# Editing a nanobody against a PPC domain-containing protein

Target, a PPC domain-containing protein from Gammaproteobacteria (possibly a single domain): MNSKEMGSGPVLVVGYQAGSDCGGLSESNLSADKGNWLHYSVEVPAGMSSLQVNIAGGSGDADLYVREGSQPTLSSYDCRPWVDGNEESCSIDNPAATSWHISIYGYSDFSGVSLNAQWQP

Starting nanobody, numbered sequentially: QVQLVESGGGLVQAGGSLRLSCTASGRISDLFVMAWFRQAPGKERDRVSAISLFHDDTWYHDSVKGRFTISRDNAKNTVYLQMNSLKPEDTAVYYCAAASEDGRLYEEDVDYWGQGTQVTVSS

Computed backbone of the complex, before any changes:
């Protein structure tokens, strides 16, 4: 887990801790209609032990798709939890040092969903 | 376009096992998912289990997790539901369902239904 300090205005202060090379992506209040996609990606550095991707909250039924190297489709993904609702997780052990694509599909209309993706050494 | 034929239903005592089969025919290359639903007397039809035809991902309703297993045999275009440790509350007509779009299949998203097969679990 990275430690970060946030100041007012545009300044972001990131604290370094020994042995920590974390990073990731965080989005909130996401929405889409049934049948539509939201697409994201992260660049995972070499030597990471995990990539953890979670969606949570909101209403509706959003489905999480995660794929190494290219954008997921309904039939092409490395991880799809495939559960009802918006509480979904993908955990990738020893992720390749490349782009990882994270997509959220509206299995039904959804709103208020958060996304958190994080790699760790 | 697609026909689904179920078999394997019957009468069994509580604690027993049954295996349901559903064979698909017709334009089956367009199918993404197959699933089992059930309708108990006096109740709405509910989802039981689903299997992706591309990646073999599976989904189970919480009430059957650990007792039921969905599987498929692509060479026979057949999906199975192995039902173990059956309880009287599992008594229902079981329906095979299929769709050409992805999902765990809410009833409104089903494209094709089988005729149903009765499962009765006596106490």
């Amino acid at each position: 887990m990275n430690s970060k300090e946030m100041g007012s205005g545009p300044v972001l202060v990131v604290g370094y801790q020994a042995g920590s090379d974390c990073g990731g992506l965080s989005e909130s209040n996401l929405s889409a209609d049934k049948g539509n996609w939201l697409h994201y990606s992260v660049e995972v550095p070499a030597g990471m032990s995990s990539l953890q991707v979670n969606i949570a909250g909101g209403s509706g039924d959003a489905d999480l798709y995660v794929r190494e190297g290219s954008q997921p489709t309904l039939s092409s993904y490395d991880c799809r939890p495939w559960v009802d609702g918006n509480e979904e997780s993908c955990s990738i052990d020893n992720p390749a040092a490349t782009s990882w694509h994270i997509s959220i599909y509206g299995y039904s209309d959804f709103s208020g969903v958060s996304l958190n993706a994080q790699w760790q050494p | 376009q697609v026909q689904l034929v179920e078999s394997g239903g019957g009468l069994v005592q509580a604690g027993g096992s049954l295996r349901l089969s559903c064979t698909a025919s017709g334009r089956i290359s367009d199918l993404f998912v197959m699933a089992w639903f059930r309708q108990a007397p006096g109740k709405e039809r509910d989802r039981v289990s689903a299997i992706s035809l591309f990646h073999d991902d599976t989904w189970y309703h919480d009430s059957v997790k650990g007792r039921f297993t969905i599987s498929r045999d692509n060479a026979k275009n057949t999906v199975y539901l192995q039902m173990n440790s059956l309880k009287p509350e599992d008594t229902a007509v079981y329906y095979c369902a299929a769709a050409s779009e992805d999902g765990r299949l809410y009833e409104e998203d089903v494209d094709y239904w089988g005729q149903g097969t009765q499962v009765t679990v006596s106490s």

All structures and outcomes here were computed, with each verdict resting on how a predicted interface scored rather than on an experiment.

## Trial 1: L to I at position 105

Changing L to I at position 105, in the binder's CDR3 loop, left predicted affinity about the same, and the starting design remained the template. Both residues hydrogen-bonded to target Y107 through the backbone, which may explain why a similar side chain made little difference.

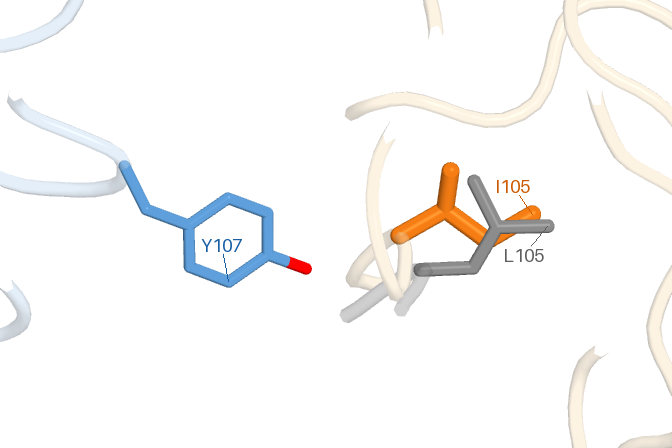
L (gray) to I (orange) at position 105, with target Y107 in blue. Here and below, any dashes link polar atoms that lie close in one sampled model; the description keeps to bonds found in a majority of the models.

## Trial 2: H to F at position 55, Y to R at position 106

This pair was inferior by the score. In the template, H55 of CDR2 hydrogen-bonded to the backbone of target S75, while binder Y106 hydrogen-bonded to target D61 and lay against Y107. Phenylalanine cannot replace histidine's bond, but the variant was not reliably placed, and neither edit could be singled out.

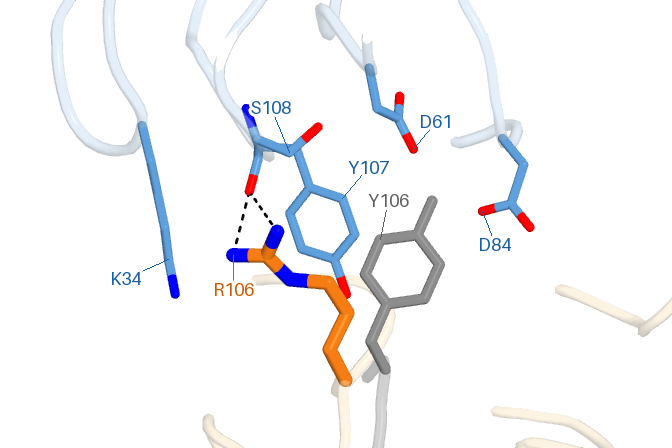
Y to R at position 106, with target K34, D61 and Y107.

## Trial 3: D to V at position 102

Predicted affinity was lower with valine. The binder's aspartate had formed a salt bridge with target R80 and a hydrogen bond with Y65. The new pose was uncertain, but a hydrocarbon side chain could supply neither interaction.

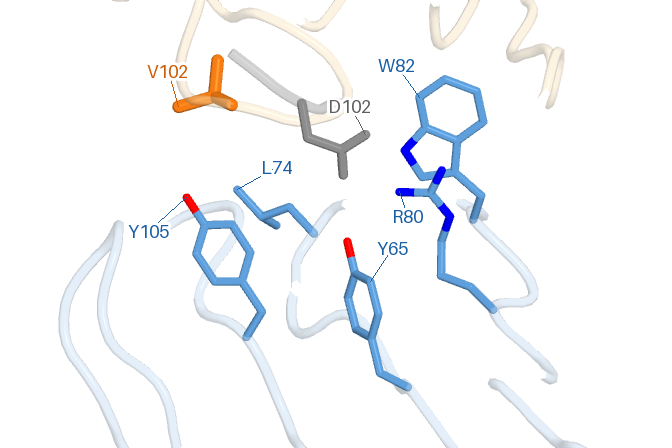
D to V at position 102, with target Y65, L74 and R80.

## Trial 4: H to F at position 55, D to E at position 102

The variant scored as inferior to the template. Glutamate kept the charge that had paired with target R80 but added a methylene, and phenylalanine removed the group suited to bonding with target S75. Without a dependable pose, either remained a possible cause.

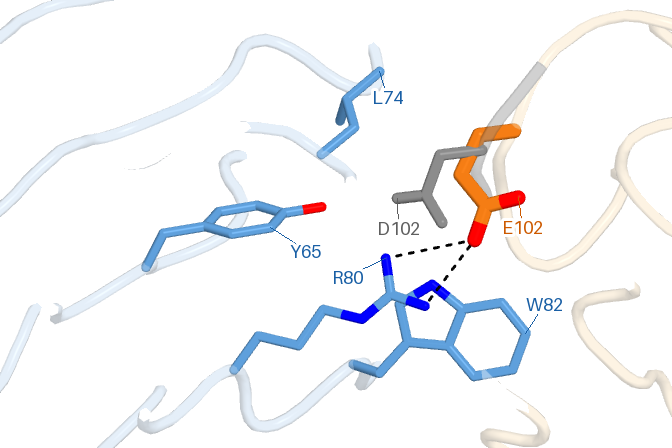
D to E at position 102, with target Y65, R80 and W82.

## Trial 5: L to Y at position 105

Tyrosine gave lower predicted affinity. Leucine's backbone bond to target Y107 did not explain this, and the new contacts were unresolved. Since isoleucine had been tolerated, the larger ring may have fitted the loop poorly.

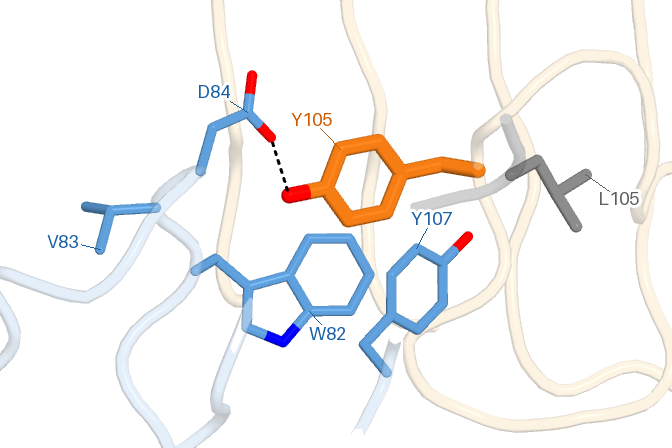
L to Y at position 105, with target W82, D84 and Y107.

## Trial 6: D to Y at position 57, G to D at position 103

Together these edits were far inferior by the score. Binder D57 had paired with target R80 and hydrogen-bonded to Y77, while binder G103 had only grazed target W82 and Y107. No trustworthy pose emerged. Losing the salt bridge or placing a charge beside aromatic rings could each have been costly.

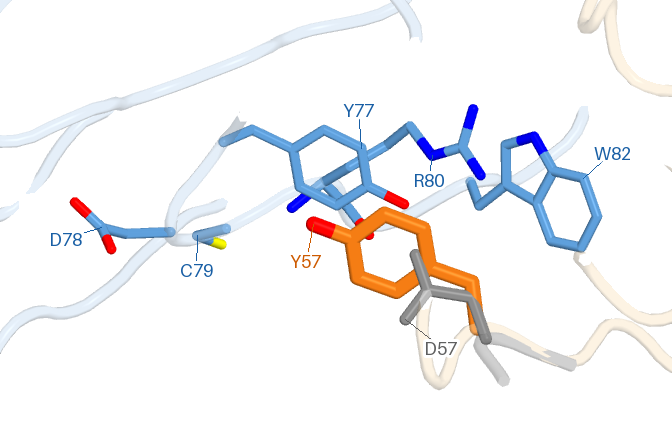
D to Y at position 57, overlaid on the template's pose, with target Y77, R80 and W82.

## Trial 7: G to L at position 103, Y to R at position 106

Predicted affinity was higher, and this variant became the template. Where glycine had offered no side chain, binder L103 nestled against target L74 and Y105. Binder R106 gave up tyrosine's bond to target D61, stayed against Y107 and approached the like-charged K34.

Elsewhere, binder E108 gained a salt bridge to target K34, and binder R47 a hydrogen bond to target Y107. Binder D102 traded its contacts with target Y65 and L74 for a backbone bond to R80, and binder L105 lost its bond to target Y107. The new hydrophobic packing plausibly helped, but neither edit was tested alone.

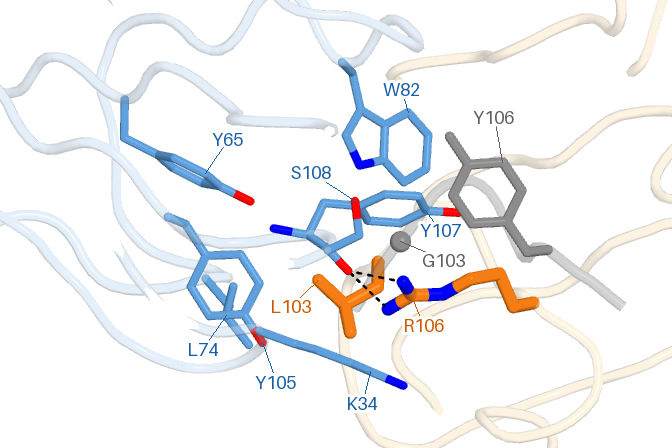
G to L at position 103 and Y to R at position 106, with target K34, L74, Y105 and Y107.

## Trial 8: R to S at position 104, R to Y at position 106

Against the new template, this pair was far inferior by the score. Binder R104 had formed salt bridges with target D61, D63 and D84 while resting against W82, V83 and Y107. The variant's pose was doubtful, but short, neutral serine could hardly span that acidic cluster. Restoring tyrosine at position 106 may also have mattered.

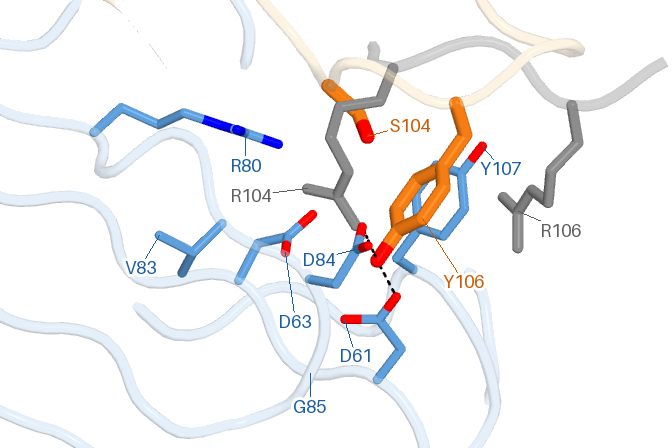
R to S at position 104 and R to Y at position 106, with target D61, D63, D84 and Y107.

## Trial 9: R to P at position 104

This single edit made predicted affinity far lower. Proline has no charge for the target's aspartates, lacks an amide hydrogen and constrains a backbone that had bonded to target Y107. Its contacts could not be established, but the result suggested that the interface relied heavily on this position.

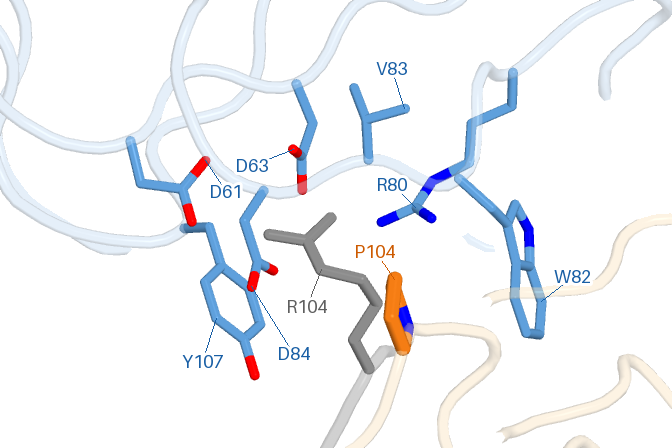
R to P at position 104, with target D61, D63, D84 and Y107.

## Trial 10: E to M at position 101

Methionine was superior by the score and was carried forward. Glutamate had only brushed target L74, and methionine made similarly faint contact with target L74 and Y105, so the contacts explained little. Removing a charge beside a hydrophobic patch may have helped.

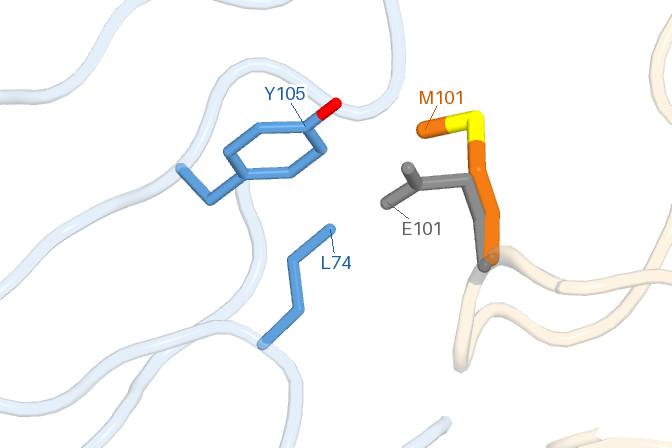
E to M at position 101, with target L74 and Y105.

## Trial 11: R to S at position 104, R to Y at position 106

Repeated on the template carrying M101, this pair again gave far lower predicted affinity. Binder R104 had still engaged the target's acidic cluster, and binder R106 had still lain against target Y107. The variant could not be placed with confidence, and methionine evidently did not compensate for replacing both arginines.

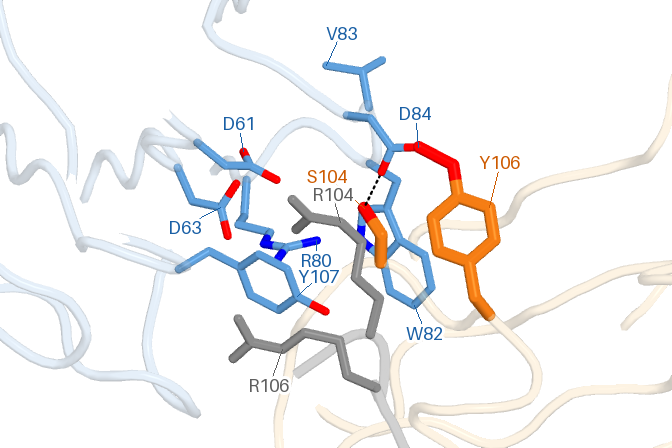
R to S at position 104 and R to Y at position 106, with target D61, D63, W82 and D84.

## Trial 12: L to I at position 103, R to K at position 106

These edits were far inferior by the score. Binder I103 kept contact with target L74 but met Y107 instead of Y105. Binder K106 stayed against target Y107 but lost arginine's bond to that residue's backbone, bonding through its own backbone instead. Binder R47 also lost its bond to target Y107, and binder F32 and D102 left target S75. Side-chain shape seemed to matter beyond hydrophobicity and charge, though the edits were not separated.

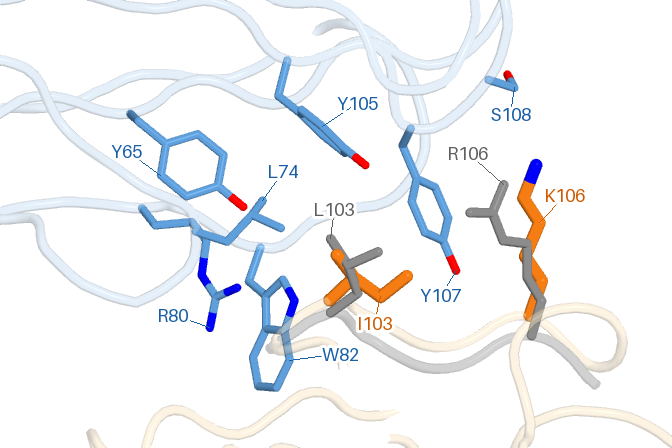
L to I at position 103 and R to K at position 106, with target L74, Y105 and Y107.

## Trial 13: H to F at position 55

On its own, this edit left predicted affinity far lower. Histidine had leaned on target Y77 and hydrogen-bonded to the backbone of S75. Phenylalanine offers a ring without polar atoms, so the missing bond was a likely cause, although the new arrangement was uncertain.

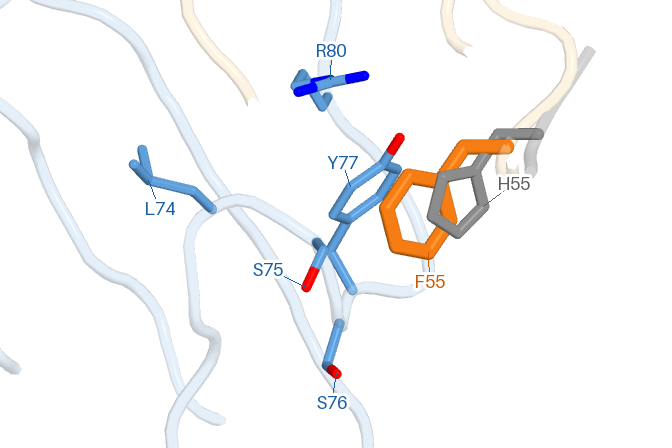
H to F at position 55, overlaid on the template's pose, with target S75 and Y77.

## Trial 14: H to S at position 55, R to V at position 104

By the score, the variant was far inferior. Serine was perhaps too short to reproduce histidine's contacts with target S75 and Y77, and valine offered no charge to the target's aspartates. With no reliable pose, their shares of the loss were unknown.

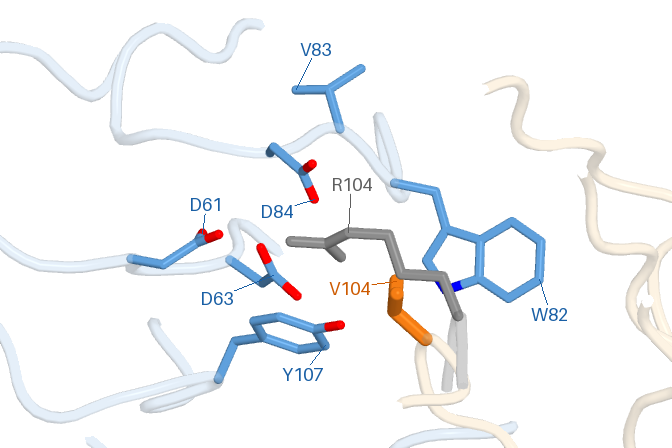
R to V at position 104, overlaid on the template's pose, with target D61, D63 and D84.

## Trial 15: D to E at position 57, R to K at position 104

Predicted affinity was far lower with this pair. Yet binder E57 still bonded to target Y77 and R80, and binder K104 reproduced arginine's contacts, including the salt bridges. The contacts therefore did not explain the result. Glutamate's extra length, or lysine's compact charge in place of a flat guanidinium group, may have given poorer geometry.

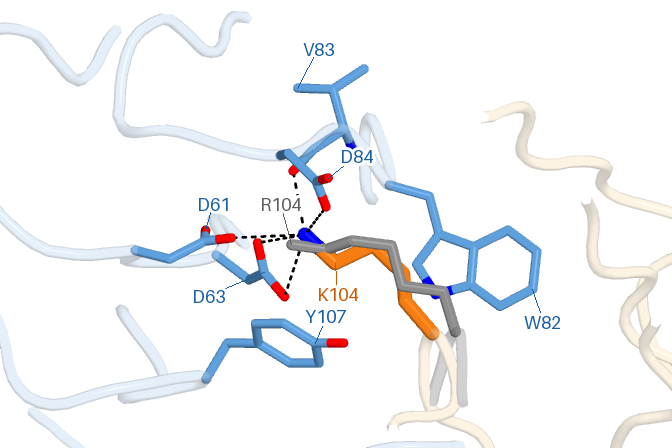
R to K at position 104, with target D61, D63, W82 and D84.

## Trial 16: F to D at position 32, L to P at position 105

The pair was superior by the score, and both edits entered the template. In CDR1, F32 had rested on target S75, whereas D32 made no consistent contact, and binder F54 regained contact with that serine. Binder P105, like the leucine before it, only skimmed target Y107. Proline may have steadied CDR3, but the contacts gave no clear reason, and neither edit could be credited alone.

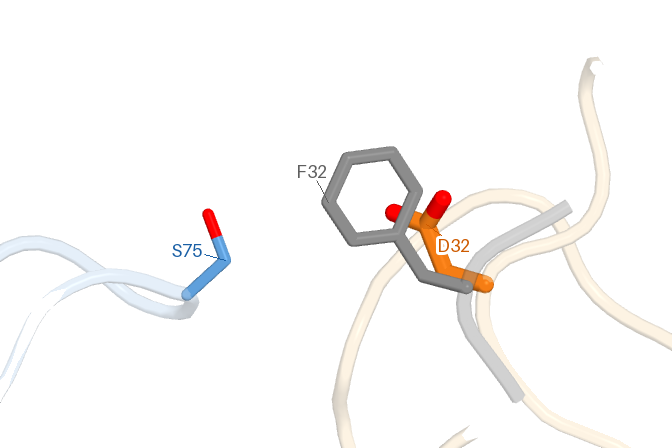
F to D at position 32, with target S75.

## The resulting design

The best design combined F to D at position 32, E to M at position 101, G to L at position 103, L to P at position 105 and Y to R at position 106. It was far superior to the start by the score, and its interface was predicted with confidence.

Final nanobody: QVQLVESGGGLVQAGGSLRLSCTASGRISDLDVMAWFRQAPGKERDRVSAISLFHDDTWYHDSVKGRFTISRDNAKNTVYLQMNSLKPEDTAVYYCAAASMDLRPREEDVDYWGQGTQVTVSS

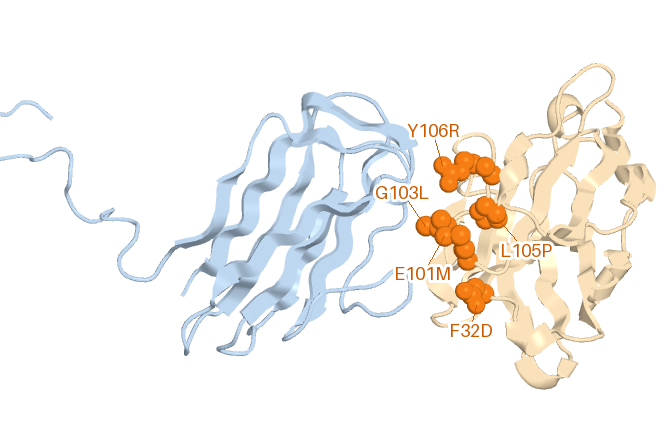
The final complex, with the target pale blue, the binder pale orange and the side chains changed from the start as orange spheres.

## What the predictions favored

The predictions favored arginine at binder position 104, facing target D61, D63 and D84. They also favored histidine at position 55 for the backbone of target S75, and aspartates at positions 57 and 102 for target R80. Every variant altering one of these was inferior, even when charge was conserved, although position 57 was never edited alone. The binder's unedited V33, S52 and W59 packed around target W82.

Gains came around this polar core. The preferred designs had leucine at position 103 against target L74 and Y105, methionine nearby at 101, and arginine at 106 against target Y107. Aspartate at 32 and proline at 105 helped as a pair, with little direct contact. Of these edits, only methionine was tested alone.

The predictions argued against removing the core's charges or hydrogen-bonding groups, placing tyrosine at binder position 105, and assuming that similar side chains were interchangeable where they met the target closely.